# Shaping a minibinder against MobC

The starting design was a helical minibinder of 91 residues that lay against the plasmid mobilization relaxosome protein MobC from Methylococcaceae. Every structure and binding outcome described here was computed, not measured.

Target sequence: MTQPLSKRLNFRIDETTYDAFEAKVSAANLTRSEFFRDIILNNRTQVVARKITTDHTKQALFFLNKTSNNINQLAKAANTAQQAGKITDKLYISVLESLDKQNQLLQAFLDHVN

Starting binder: SLKKILKANDKYSELLSKTIDSGSSDDLIELEDYVADLLKENNPDMYEEFIEVMKEIDDSEDEDLTEESKNILKMVMIHPFFVQLLLSLMQ

Here is the predicted structure of the unmutated complex.
């Protein structure tokens, strides 16, 4: 028995890619989920990663680590202020949402350069 | 250059941690001035936006914003400007 199916993937793809996907699924006589799982787990095709030089990769990883630490420090400072009654719950939630959005934008940038 | 970018990030992180640890308005001013100087030198349009945002927080008449709340808001808003500046310099 395989693991239960508990996760959903949602994204959009162009028509050419969709037509190729459906053709491959149909030819394999598999469900879409089975086909996707087989490709991922059996690792028979390697996705070519966008190249970063070794220096750029180290730069990106170091920058990600330092920026994540700064975001964590800001979240801790906001939480400490909220627990001490120094900022409202409304402001605290807004700060956390802003920091989460900043982290998402940074991650999207790092995915793009990688 | 890469070395310049890494030094700027180290200095920023130092100033941010110092400001968070002290809660000092003087330390926040030092952090704000550092980011303002880097923006003015490297991205004048972003500098103008940064100054406007800092002024809007400082000048806010919202009764729910204490001085400490304004300081926290400023630190939270300074960070995305610095991150965007560094990302632009990496290109």

Two binder helices formed the interface. Helix 1 ran along the target from Q59 to A77, with binder S13 and S17 hydrogen bonding to target N70 and Q73. Helix 4 reached from the target's loop at K86 and I87, past L91, V95 and Q102, to F63 and F109.

Each candidate was made by mutating the best binder so far, called the reference, and was then compared with it.

## 1. D10->I

Binder D10, in helix 1, only grazed target K66.

The D10->I candidate was predicted to bind more weakly than the reference and was set aside. It gave no reliable model of the complex, so its contacts were unknown. Losing a negative charge beside a lysine may have been the cost.

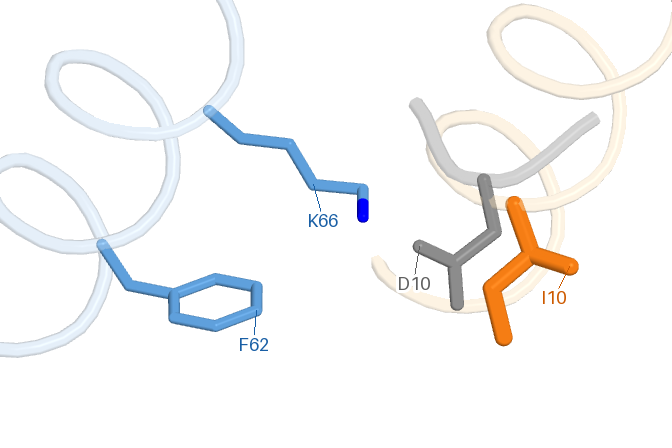
D10->I near target F62 and K66, with the old side chain in gray, the new one in orange and target residues in blue. Throughout, dashed lines are the polar contacts of just the one model drawn; the text goes by what most predictions agree on, which may be fewer bonds.

## 2. I5->F, I72->Q and Q91->R

Binder I5, in helix 1, brushed target Q59, and the terminal Q91 brushed target F109. I72, in helix 4, rested against target I87.

Predicted recognition of the target was poorer than in the reference, which was retained. The candidate could not be placed on the target with confidence. A polar glutamine may have suited the nonpolar surroundings of position 72 badly, but no mutation was tested alone.

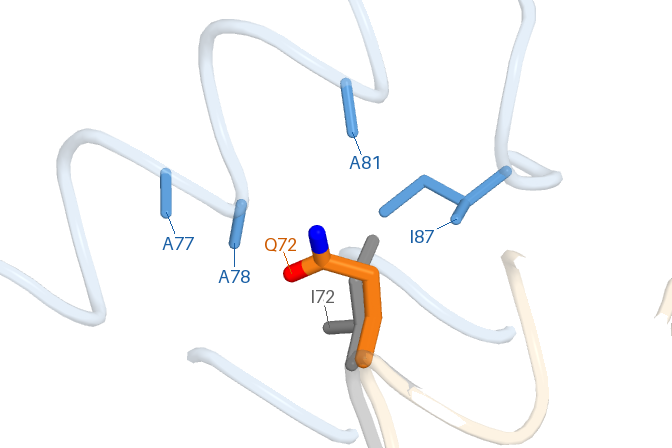
I72->Q near target A77, A78, A81 and I87.

## 3. L2->F

Binder L2, at the start of helix 1, lay against target Q59.

The candidate's modelled grip was tighter than before, and it became the reference. F2 met the same glutamine. Its broad ring may have covered that surface more fully, although no new partner appeared to explain the gain.

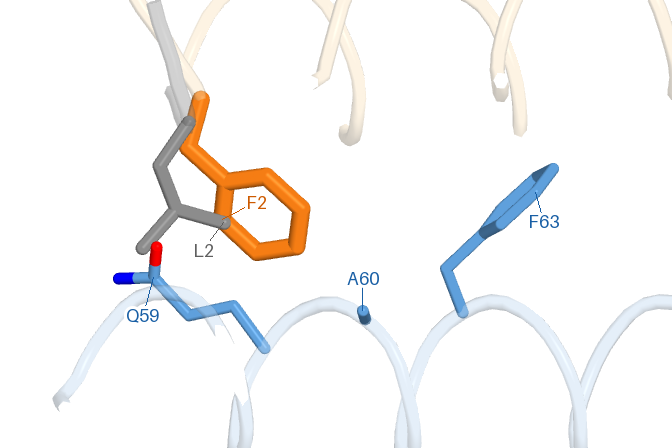
L2->F beside target Q59, A60 and F63.

## 4. S69->P

Binder S69, near the beginning of helix 4, made a hydrogen bond to the backbone of target K86.

The candidate's affinity was estimated to be higher than that of the reference, and S69->P was carried forward. Proline gave up the hydrogen bond and leaned on target I87 and L91. A compact, uncharged residue plausibly suited this spot, and proline is tolerated in a helix's first turn, but the contacts did not establish why it outdid serine here.

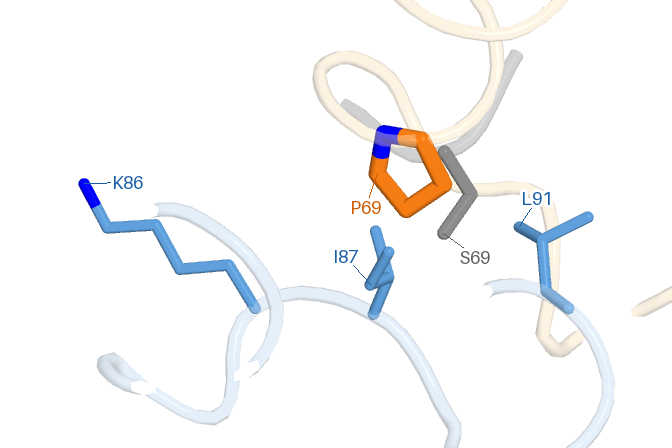
S69->P beside target K86, I87 and L91.

## 5. I72->L, P80->A and L86->M

All three positions lay in helix 4. In this reference, I72 made only glancing contact with target A77, A78, A81, I87 and V95. Binder P80 sat against target Q102, and L86 against target F63.

This candidate was predicted to bind more tightly and replaced the reference. L72 settled onto target A78, I87 and V95, while A80 and M86 kept their predecessors' partners. Binder V83 gained contact with target L106, and binder L87 with L105 and L106. Leucine may have fitted its hollow better, and removing a mid-helix proline may have let the helix lie closer, but these effects could not be separated.

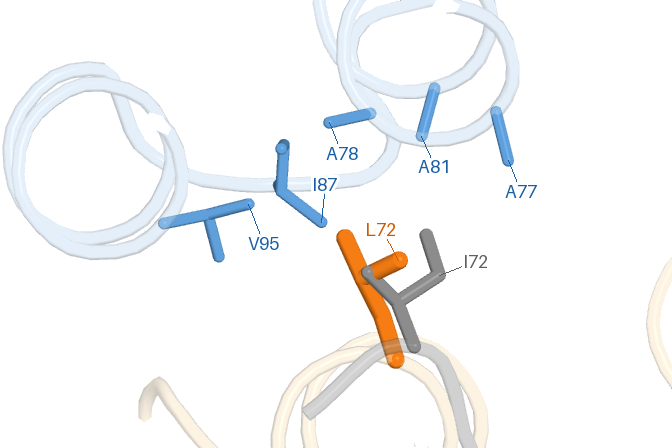
I72->L among target A77, A78, A81, I87 and V95.

## 6. L6->M, S17->Q and M90->Q

In helix 1, L6 touched target F62 and S17 hydrogen bonded to target Q73. At the end of helix 4, M90 covered target A60, F63 and F109.

Recognition was computed to be far poorer than in the reference, and the mutations were discarded. M6 still met F62, but Q17 scarcely reached Q73, and Q90 held only F109. Placing an amide on an aromatic patch was a plausible cause, though the other mutations may have contributed.

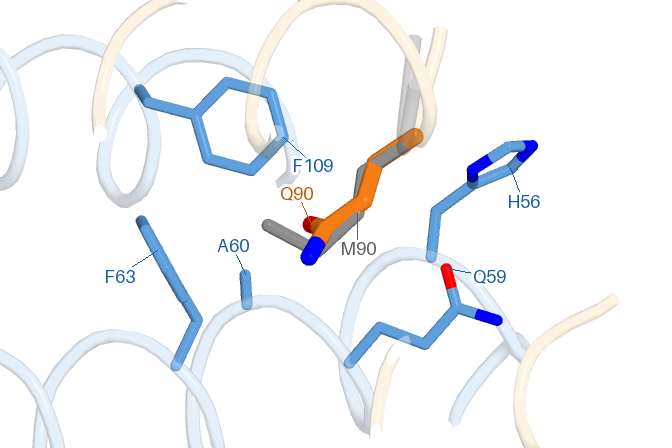
M90->Q near target H56, Q59, A60, F63 and F109.

## 7. L87->H

Binder L87, in helix 4, nestled among target F63, L105, L106 and F109.

The candidate's predicted grip was much looser than before, so the reference stood. H87 retained only F109. New contacts from binder F2 to target H56 and from binder L6 to target Q59 did not compensate. A flat, polar imidazole was probably a poor substitute for an aliphatic side chain in this hydrophobic cluster.

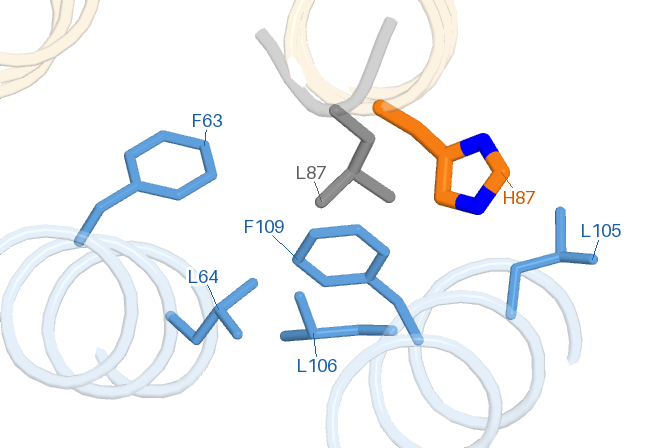
L87->H among target F63, L64, L105, L106 and F109.

## 8. P69->E

Binder P69 rested on I87 in the target's loop.

Affinity was estimated to be far lower than that of the reference, and the mutation was dropped. E69 touched target I87 and L91 and hydrogen bonded to the backbone of T88, while binder D64 lost its contact with T88. These contacts did not explain so large a fall. One possibility was the cost of drawing a charged group out of water and against nonpolar side chains.

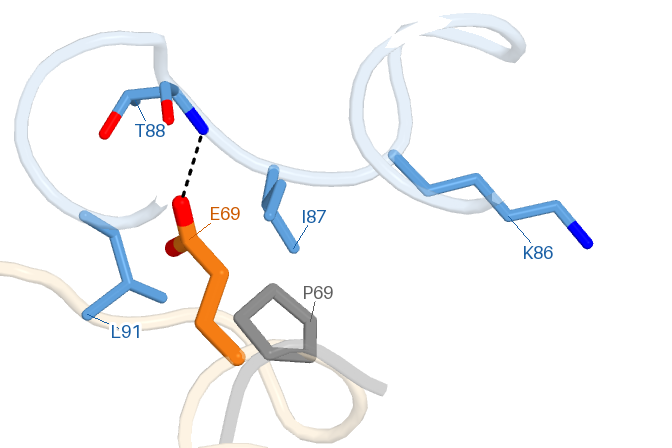
P69->E beside target K86, I87, T88 and L91.

## 9. N9->Q, L16->T and I20->T

Along helix 1, N9 lay against target F63, L16 against target N70 and L74, and I20 against target Q73 and L74.

The candidate was predicted to bind far more weakly than the reference and was not kept. Q9 added contact with target K66 and a hydrogen bond to N70, and binder H79 bonded to target Q102. However, T16 only skimmed N70 and Q73, and T20 made no lasting contact. The small, polar threonines no longer covered L74, a loss that probably outweighed the new bonds, although no mutation was isolated.

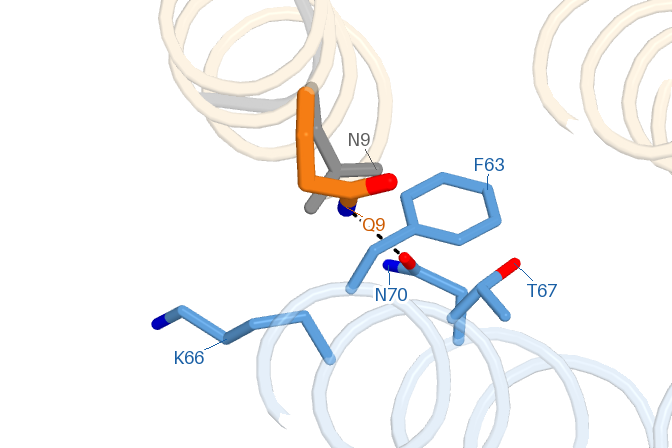
N9->Q near target F63, K66, T67 and N70.

## 10. H79->N and Q84->H

In helix 4, H79 pressed against target N70, I71 and L74, while Q84 lightly touched target L105.

Predicted recognition was greatly improved over the reference, and both mutations were carried forward. N79 stayed against L74 and hydrogen bonded to target Q102, and H84 lay firmly on L105. Elsewhere, binder F2, L6 and L73 gained contact with target H56, Q59 and L91, respectively, while binder V83 withdrew from target L106 and binder L87 from target F63.

The smaller amide may have paired with Q102 while allowing the helices to reseat, and the histidine ring may have offered L105 a broader surface. Neither mutation could be credited alone.

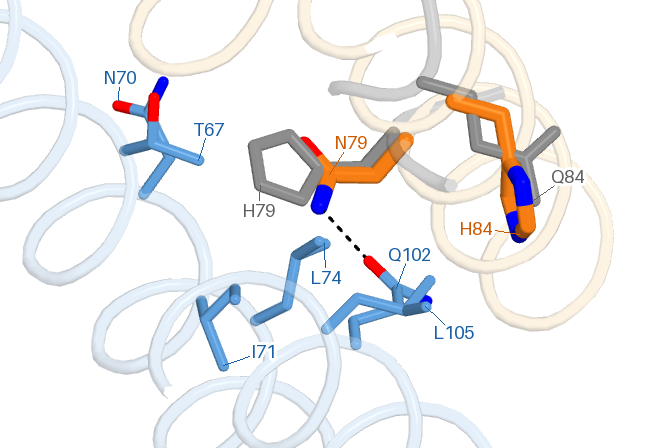
H79->N and Q84->H among target T67, N70, I71, L74, Q102 and L105.

## 11. V83->I

Binder V83, in helix 4, sat just within reach of target T67, Q102 and L106.

The modelled grip was about as tight as before, and the reference was unchanged. The larger I83 pressed on target T67, I71 and Q102, but binder L87 lost contact with target L106. The gain and the loss may have cancelled.

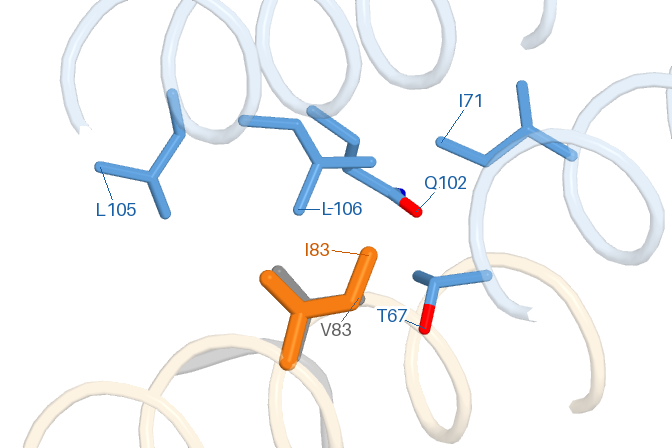
V83->I among target T67, I71, Q102, L105 and L106.

## 12. S17->N

Binder S17, in helix 1, formed a hydrogen bond with target Q73.

Affinity was estimated to be close to that of the reference, so serine stayed. N17 lost the bond and merely brushed target N70 and Q73. The bond apparently contributed little, as can happen when water offers equally good partners.

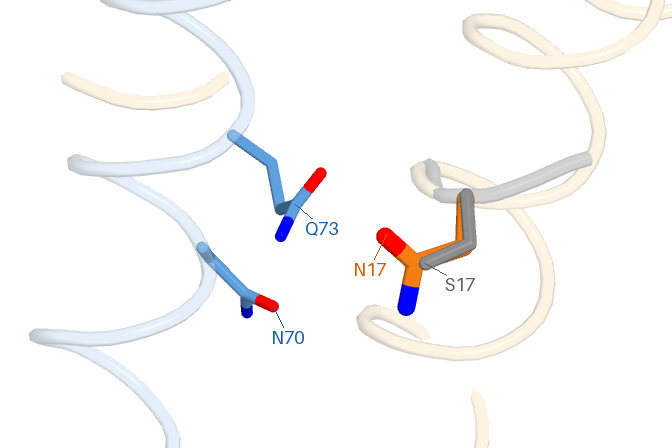
S17->N beside target N70 and Q73.

## 13. L72->F

Binder L72 lay between target A78 and I87.

The L72->F candidate was predicted to bind more weakly than the reference and was set aside. The ring met target A77, A78 and V95 but left I87. Binder V76 also lost target L99, while binder L6 gained target F62. A rigid aromatic group may have been too bulky here, disturbing the neighbouring turn of helix 4.

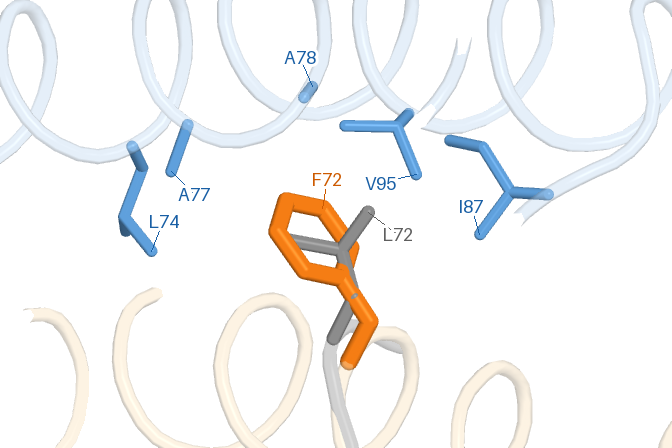
L72->F among target L74, A77, A78, I87 and V95.

## 14. K3->E, S25->E and L87->I

Neither K3 in helix 1 nor S25 in helix 2 had persistent contact with the target. Binder L87 lay on target L105, L106 and F109.

Computed recognition was about equal to that of the reference, which was retained. Both glutamates stayed clear of the target. Binder I87 kept L105 and F109, and binder V83 took up the contact with L106. Unlike histidine, isoleucine preserved the aliphatic character of the position, which probably explained why it was tolerated.

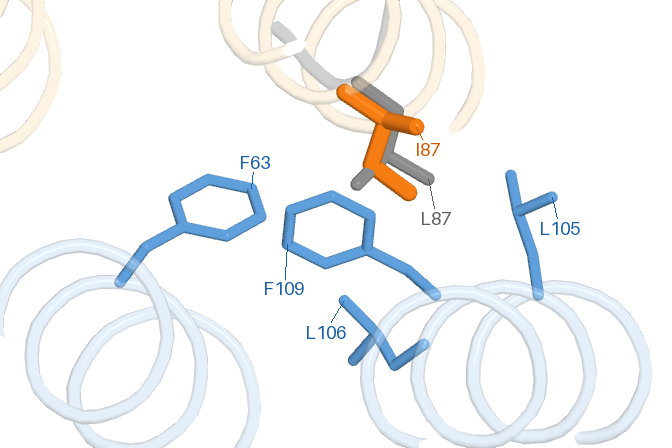
L87->I among target F63, L105, L106 and F109.

## 15. T66->N

Binder T66, in the loop before helix 4, did not engage the target consistently.

The predicted grip was essentially no tighter or looser than before, and threonine stayed. N66 likewise found no regular partner, so a neutral result was unsurprising for this exchange of small polar residues.

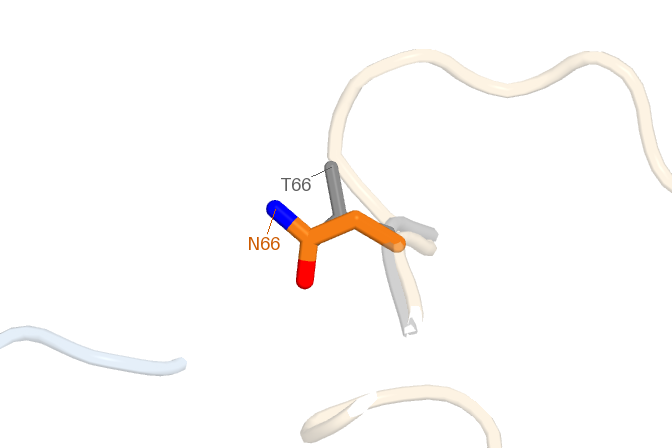
T66->N, with no target residue close enough to be drawn.

## 16. P69->S

This mutation restored the starting residue in place of P69, which leaned on target I87.

The candidate's estimated affinity was close to that of the reference, and proline remained. S69 recovered its hydrogen bond to the backbone of target K86. Proline's earlier advantage thus seemed to depend on the rest of the binder. By this stage either small, uncharged residue appeared to serve.

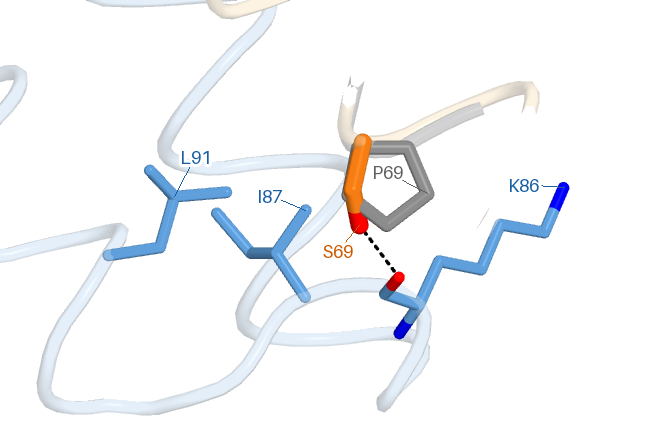
P69->S beside target K86, I87 and L91.

## 17. N9->S

Binder N9, in helix 1, lay against target F63.

The candidate and the reference were predicted to bind about equally, and the reference stood. The shorter S9 only grazed F63, but binder L87 gained contact with that ring and binder L6 with target F62. These small adjustments may have made up for the loss.

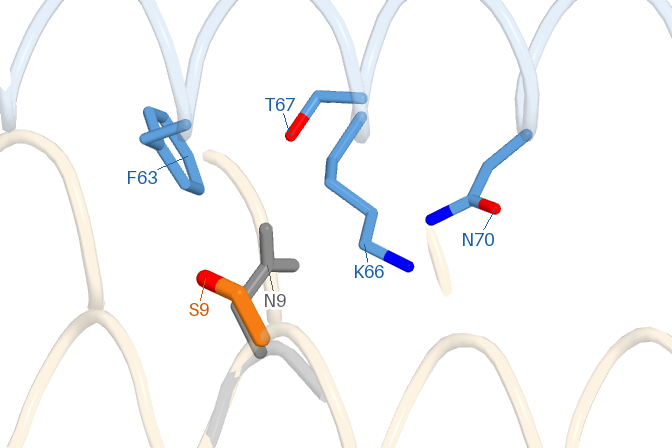
N9->S near target F63, K66, T67 and N70.

## 18. D10->R, L72->Y and L73->E

In the reference, binder D10 formed a salt bridge with target K66. L72 met target A78 and I87, and L73 rested on target L91.

Predicted recognition was poorer than in the reference, and the mutations were discarded. Y72 lay against target A77, A78, A81 and I87 and hydrogen bonded to the backbone of A77, but neither R10 nor E73 kept hold of the target. Charge reversal beside K66, lost packing on L91 and aromatic bulk at position 72 could each have contributed.

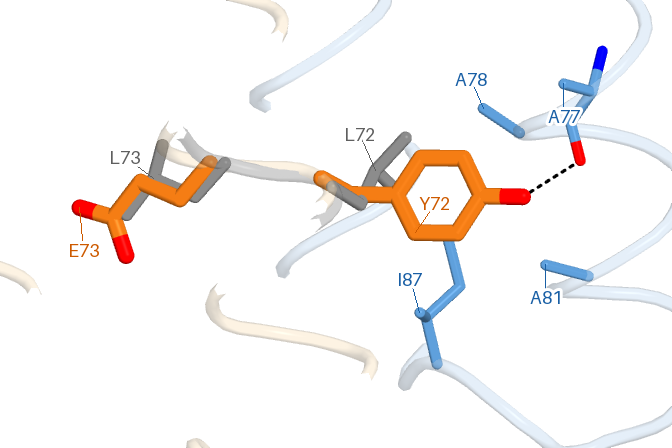
L72->Y and L73->E near target A77, A78, A81 and I87, with the old binder laid onto the new pose.

## The final design

The best design overall was candidate 10, which carried L2->F, S69->P, I72->L, H79->N, P80->A, Q84->H and L86->M. Its interface was modelled with confidence, and it was predicted to bind far more tightly than the starting design.

Final binder: SFKKILKANDKYSELLSKTIDSGSSDDLIELEDYVADLLKENNPDMYEEFIEVMKEIDDSEDEDLTEEPKNLLKMVMINAFFVHLMLSLMQ

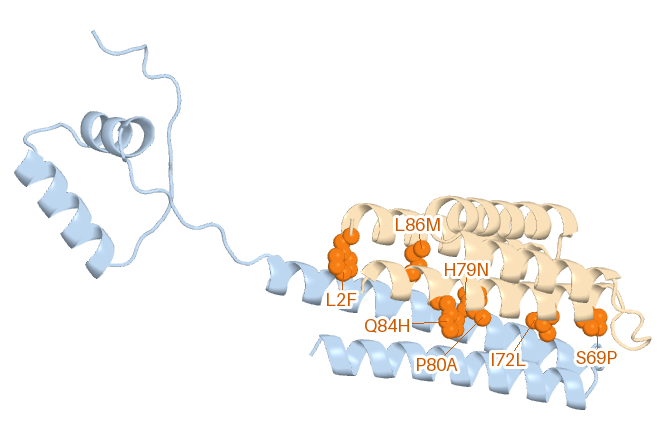
The whole final complex, with the target in pale blue, the binder in pale orange and the side chains that differ from the start as orange spheres.

## What the target wants from a binder

The predictions favored a largely hydrophobic face on helix 4. Aliphatic binder L87 and methionines 86 and 90 covered the target cluster of F63, L105, L106 and F109. At the other end, binder L72, L73 and V76 covered target A78, I87, L91, V95 and L99. Between these patches, the favored design had N79 bonding to target Q102, A80 within the helix and H84 against target L105, although these residues all arrived in combinations.

On helix 1, the predictions favored phenylalanine at position 2, aspartate at 10 opposite target K66, and sizeable nonpolar residues at 16 and 20 over target L74. Binder positions 9, 17 and 83 tolerated conservative changes, and position 69 accepted proline or serine.

The clearest mutations to avoid, each tested alone, were histidine at 87, glutamate at 69, phenylalanine at 72 and isoleucine at 10. Polar replacements at 16, 20, 72, 73 and 90 were also disfavored, but only alongside other changes. Overall, the predictions favored well-fitted nonpolar side chains on the hydrophobic patches, and an added hydrogen bond was no guarantee of improvement.